Interviewer: An arginine stands out on one helix of our target, an archaeal HTH dtxR-type domain-containing protein, and the binder facing it is a nanobody.

The target sequence is: MRKAKDYLLTIYTLQRKYKVARVRDVANYLGLTKAAVTITVKGLVRRGLVKHERYSYIELTPQGESLAVPLYTSAQRLAAIFRELGMSSAIARSTAEYIVVSAPGNVLSQFLTALEAFKKGG

The starting nanobody is: QVQLQESGGGLVQAGGSLRLSCAVSGITFSDAIMYWYRQAPGKQRELVAIISTTGSTNYADSAKGRFTISRDNTKNTVYLQMDNLKPEDTAVYYCNALNVNDDYWGQGTQVTVSS

Backbone model:
């Protein structure tokens, strides 16, 4: 589900940047309320994708990481291409993340392959 | 087209064992996290077991020590070995696959444990 991918990608990104991901940080990153984030995080806990105890950080489980890492890697690749095409770093990153969490994986993989081939030919 | 097809359910006496299978097609099985859920009549669907893409497992408290999830990536199949079954294990058991694209559900297989 797109919502789960968005959260997993965000949690992993925050952990790589700041070592920890708090509900407040996820809410700020996604432009959501803390209440909405808390509800979704509880769903991710029930699915075994994150751990989150009251007043603590959000932690990815091994299962959550197995989904988050490919999303992060694809977003980094796509953002790099967008920067080479002339997009600002902020817009490249946000656009890449949106595409990565929204697109089916087969569509995303074909899209990245086509963009990389076009870049080589041009 | 993605298909998840559970099998191995049935009627068993308390204390007995069953092995559920879920054959998966239409996705790259090795990239999917596999879950078993169950739903008893009048209750919400609940998680039973998880197996990650790398083989790490996690179990609901009600399943620990009695149930074992495993996967065979060469057969695109996830299994649930259920031992020492109890009447409260009676439910429809659902296979669920989650990858970066979406999550996918099987139709379920009935498990009935008689006393």

Numbering runs straight along each chain, with no antibody scheme. How is that arginine held?

Designer: All the structures and outcomes here are computed, not measured. The arginine is target R47. Binder Y35, Y37 and N96 hydrogen-bond to it, and D103 forms a salt bridge. Elsewhere, CDR1 and CDR2 lie against target Q63, while CDR3 covers target L49, L67 and L71.

Interviewer: Take I50L+N99V. Binder I50, in CDR2, rests on target Q63, and N99, in CDR3, grazes target L67. Do these changes damage binding?

Designer: They do; predicted binding suffers, and no reliable complex emerges. Leucine branches differently and valine removes a polar group, but either could be responsible. The starting design remains the parent, the best so far.

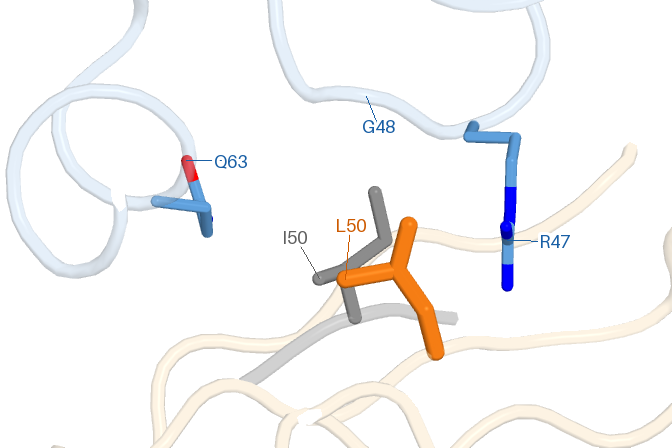
I50L near target R47, G48 and Q63, with the old side chain gray, the new one orange and target residues blue. The close-ups each come from a single predicted structure, whose polar contacts are dashed; the text follows the consensus of the predictions, so the two can differ.

Interviewer: Would I50N, at that same contact with target Q63, hurt how the binder sticks?

Designer: No, likely no real effect. Asparagine hydrogen-bonds to Q63, which may make up for the lost packing. The parent keeps I50.

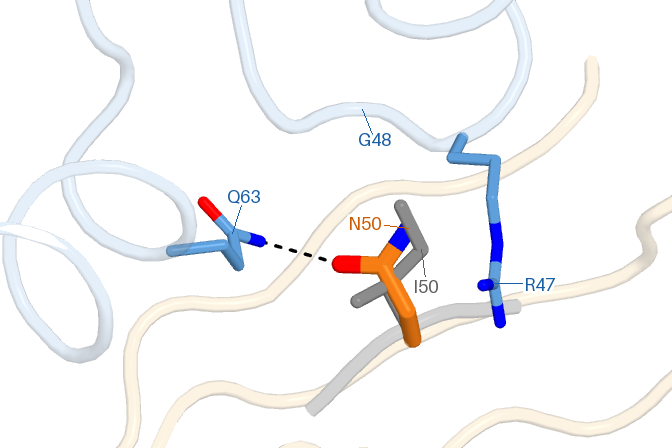
I50N with target R47, G48 and Q63.

Interviewer: Binder I33, in CDR1, sits against target Q63 and L67. How does I33V stack up against the parent?

Designer: Ahead of it in predicted binding, so it is carried forward. Valine keeps both contacts, though binder N101 stops packing against target G105. Perhaps the shorter branched side chain fits more comfortably.

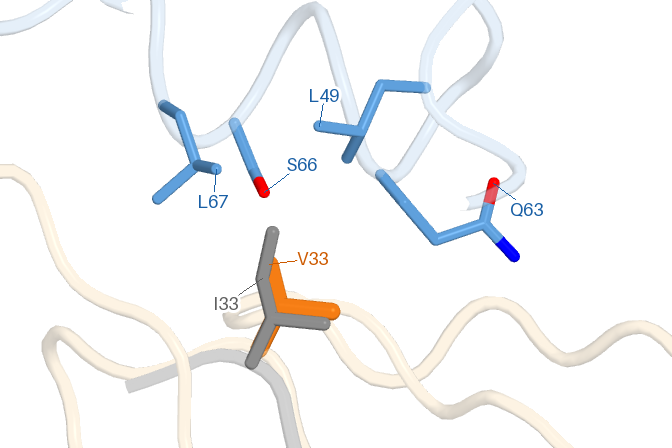
I33V with target L49, Q63, S66 and L67.

Interviewer: Binder Y35, in CDR1, lies against target R47 and hydrogen-bonds to its backbone, while T53, in CDR2, touches target S66. After Y35R+T53A, does binding go down?

Designer: Yes, the prediction drops sharply, with no credible docking. Arginine would put positive charge beside R47, and alanine offers S66 less surface, but their effects can't be separated.

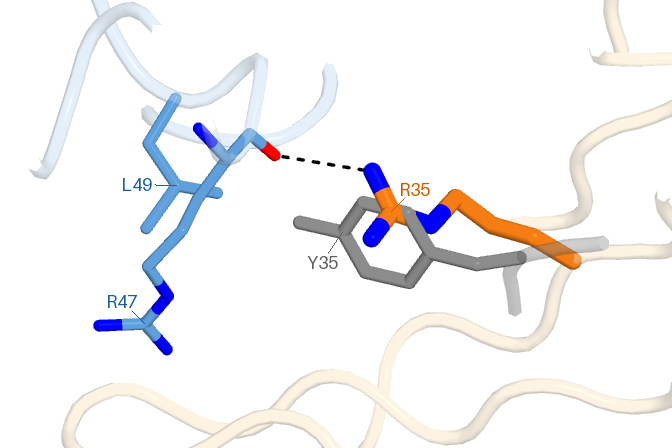
Y35R with target R47 and L49.

Interviewer: Binder L98, in CDR3, nestles against target M1, L49 and L67. Might L98I be expected to bind more poorly?

Designer: Yes, much poorer binding is expected, and the binder has no dependable placement. Isoleucine is similarly hydrophobic but branches nearer the backbone, so this patch probably cares about shape.

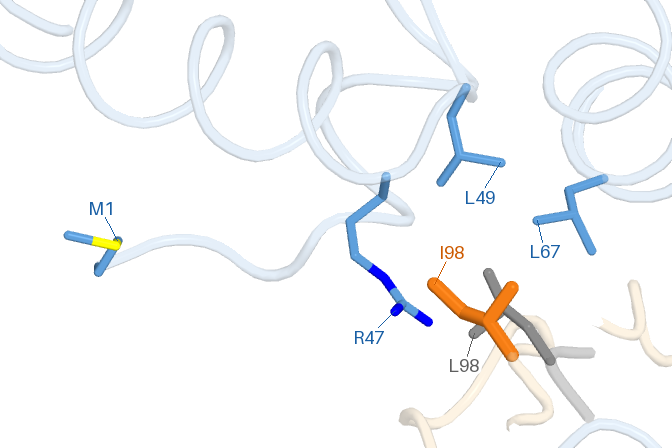
L98I with target M1, R47, L49 and L67.

Interviewer: Assess Y35E, replacing the tyrosine that lies along target R47 and bonds to its backbone.

Designer: Predicted binding suffers badly, and no convincing complex forms. Even a charge complementary to R47 cannot stand in for tyrosine. With both charged replacements faring badly, the ring and hydroxyl are probably what suit this spot.

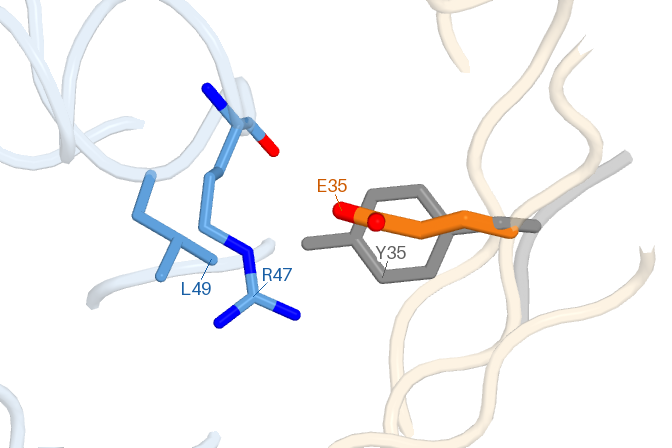
Y35E with target R47 and L49.

Interviewer: Would T53F+L98M hurt? Binder T53 meets target S66, and L98 meets target M1, L49 and L67.

Designer: Yes, it's predicted to hurt greatly, leaving the binding mode unresolved. Phenylalanine may crowd S66, or flexible methionine may fill leucine's place poorly. Neither change is isolated.

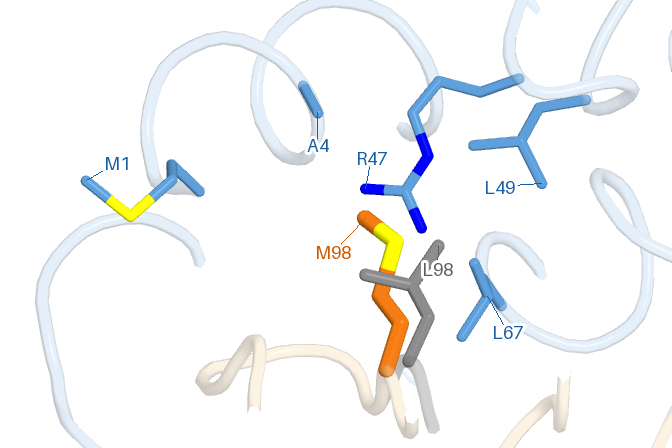
L98M with target M1, A4, R47, L49 and L67.

Interviewer: In the parent, binder V33 contacts target Q63 and L67, and I50 contacts target G48 and Q63. How does V33A+I50L compare?

Designer: Far behind in the predictions, without a trustworthy pose. Alanine may be too small to reach L67. However, I50L now appears in two weaker variants, always with another change, so the blame stays open.

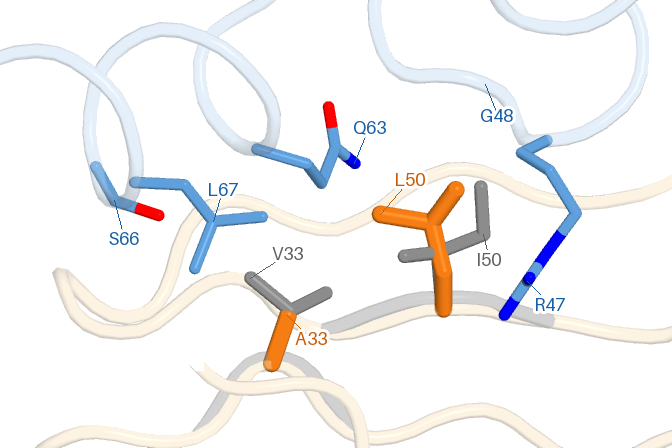
V33A+I50L laid onto the parent's pose, with target R47, G48, Q63, S66 and L67.

Interviewer: I50W puts a large ring at that contact with target G48 and Q63. Does binding fall?

Designer: No, it is predicted to stay about level. Tryptophan lies against target R47 and G48 and hydrogen-bonds to the backbone of R46. Binder L47 gains contact with target R46, binder T53 trades target S66 for a hydrogen bond to Q63, and binder V100 picks up target L67 but loses its backbone bond to K5. Binder V33 also leaves L67. The gains and losses seem to cancel, and I50 stays.

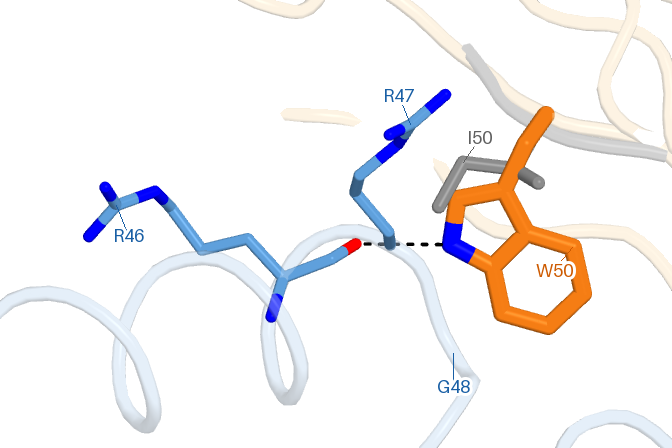
I50W with the parent laid onto the new pose, showing target R46, R47 and G48.

Interviewer: Binder N58, in CDR2, only brushes target Q63, while L98 sits against target M1, L49 and L67. Might N58H+L98I bind more poorly?

Designer: Yes, poorer binding is expected. Histidine still only brushes Q63. Isoleucine merely skims target R47 and L67, and binder Y37 loses its hydrogen bond to R47. Since L98I also does badly alone, lost hydrophobic packing is the likely cause.

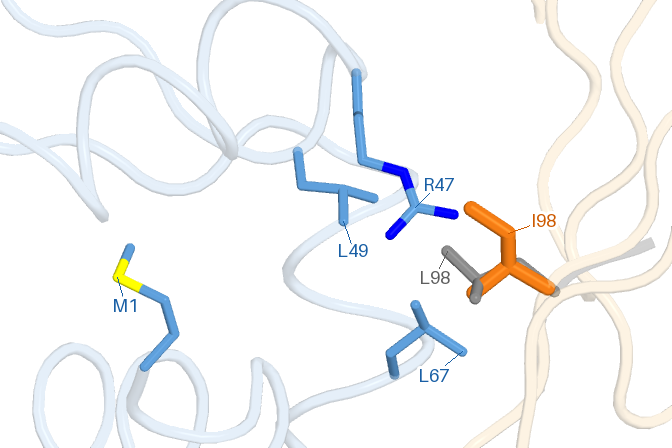
L98I with target M1, R47, L49 and L67.

Interviewer: Does N58Y, at that same faint contact with target Q63, damage binding?

Designer: It doesn't; predicted binding improves, and this becomes the parent. Tyrosine itself hardly meets Q63, but binder V100 gains contact with target L67, and binder N101 hydrogen-bonds to target K5. Any benefit looks indirect, and the local contacts don't explain it.

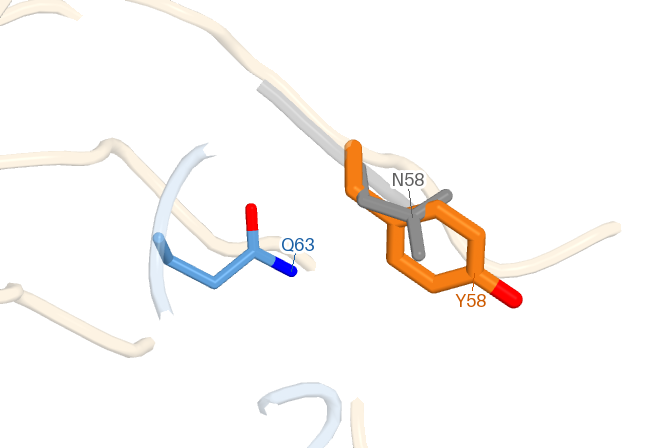
N58Y with target Q63.

Interviewer: In CDR3, binder N96 hydrogen-bonds to target R47, and V100 rests on target K5, L67 and L71. Would N96Y+V100I hurt?

Designer: Yes, a large loss is predicted, with no reliable arrangement of the chains. Both changes add bulk. Tyrosine could disrupt the polar group around R47, or isoleucine could overfill valine's space.

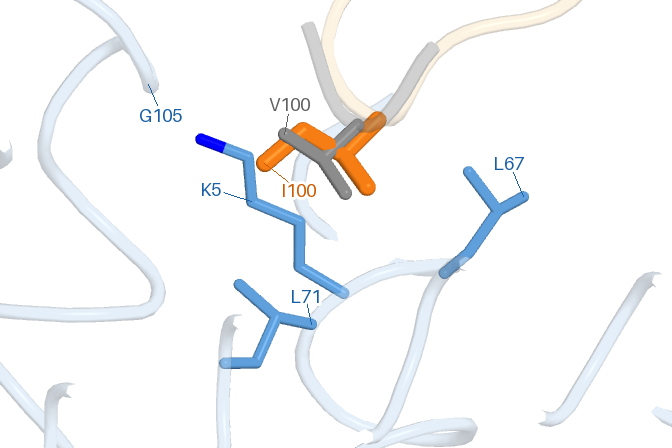
V100I with target K5, L67, L71 and G105.

Interviewer: Binder D102, in CDR3, makes only glancing contact with target M1. How does D102G stack up?

Designer: Ahead in predicted binding, so it is kept. Glycine remains marginal to M1, and the V100–L67 and N101–K5 contacts just gained disappear. Glycine may let the loop turn more easily, though the contacts themselves don't account for the gain.

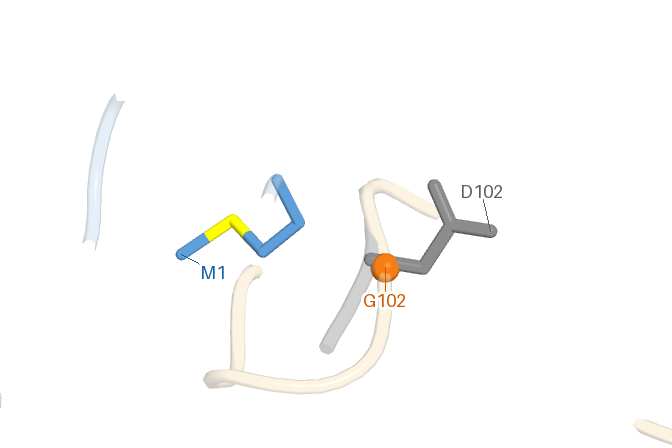
D102G with target M1.

Interviewer: Binder D31, in CDR1, grazes target L67. Binder N101, in CDR3, touches target P104 and hydrogen-bonds to the backbone of G105. After D31N+N101D, does binding go down?

Designer: No, it is predicted to go up, and both changes enter the parent. The contacts at both positions are unchanged. Moving a negative charge from CDR1 to CDR3, near target K5, might help, but neither change can claim the credit alone.

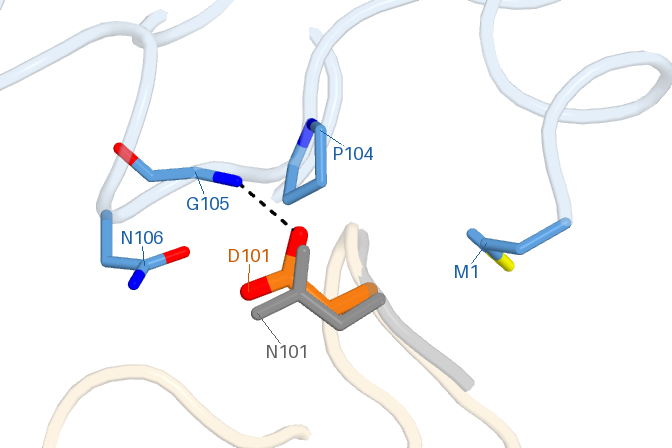
N101D with target M1, P104, G105 and N106.

Interviewer: Binder S52, in CDR2, sits against target Q63. Might S52T bind more poorly?

Designer: Yes, far poorer binding is expected, and no credible complex appears. Threonine keeps the hydroxyl and adds only a methyl group, which suggests there is very little room here.

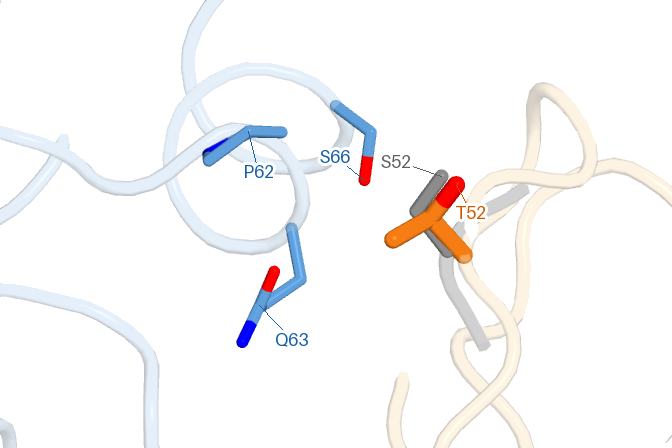
S52T with target P62, Q63 and S66.

Interviewer: Assess S52N+G102K, given that binder S52 contacts target Q63 and G102 skims target M1.

Designer: Predicted binding suffers heavily, and the docking is uncertain. Asparagine, like threonine, is larger than serine, which fits the idea of crowding. Lysine could also contribute by restricting the loop or adding positive charge.

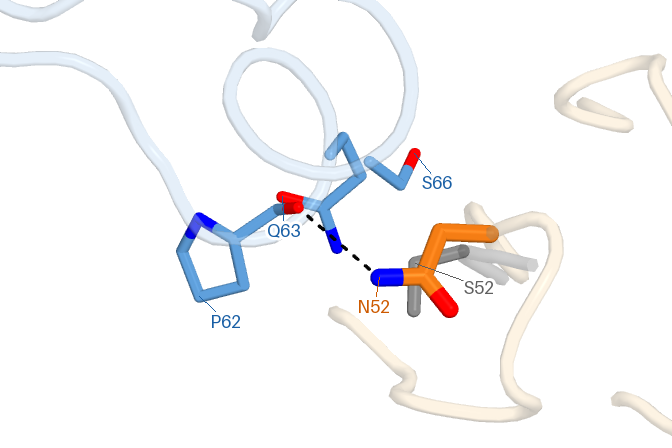
S52N with target P62, Q63 and S66.

Interviewer: Which design comes out best overall?

Designer: The one carrying D31N+I33V+N58Y+N101D+D102G. It is predicted to bind far better than the start, with a confidently modelled interface.

Its sequence is: QVQLQESGGGLVQAGGSLRLSCAVSGITFSNAVMYWYRQAPGKQRELVAIISTTGSTYYADSAKGRFTISRDNTKNTVYLQMDNLKPEDTAVYYCNALNVDGDYWGQGTQVTVSS

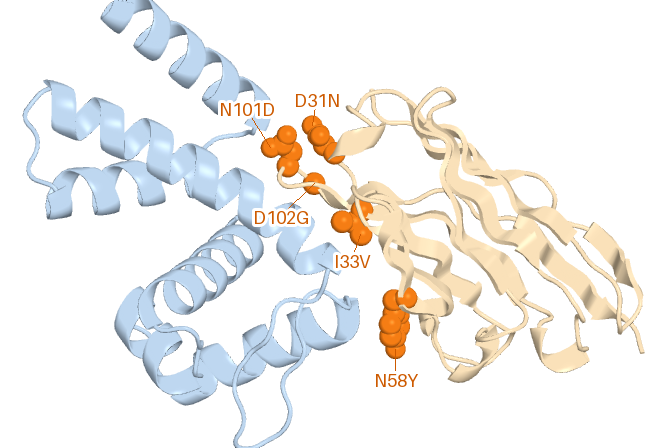
The whole final complex, with the target pale blue, the binder pale orange and side chains that differ from the start as orange spheres.

Interviewer: So what does this target want from a binder?

Designer: The predictions favor surrounding target R47 with binder Y35, Y37, N96 and D103, which supply a ring, hydrogen bonds and a negative charge. They favor leucine at binder 98 against target M1, L49 and L67, with V100 against target K5 and L71 and D101 at target P104 and G105.

Along the helix bearing target Q63, they favor compact binder side chains: valine at 33 and serine at 52, with T53 against target S66 and S56 against target P62. Binder 50 is more forgiving, accepting isoleucine, asparagine or tryptophan. At the margins, Y58 and G102 each improve predicted binding despite little direct contact, and N31 does so when paired with D101.

The clearest things to avoid are glutamate at binder 35, isoleucine at 98 and threonine at 52. Arginine at 35, leucine at 50 and extra bulk at 96 or 100 are also suspect, though they appear only in combined changes.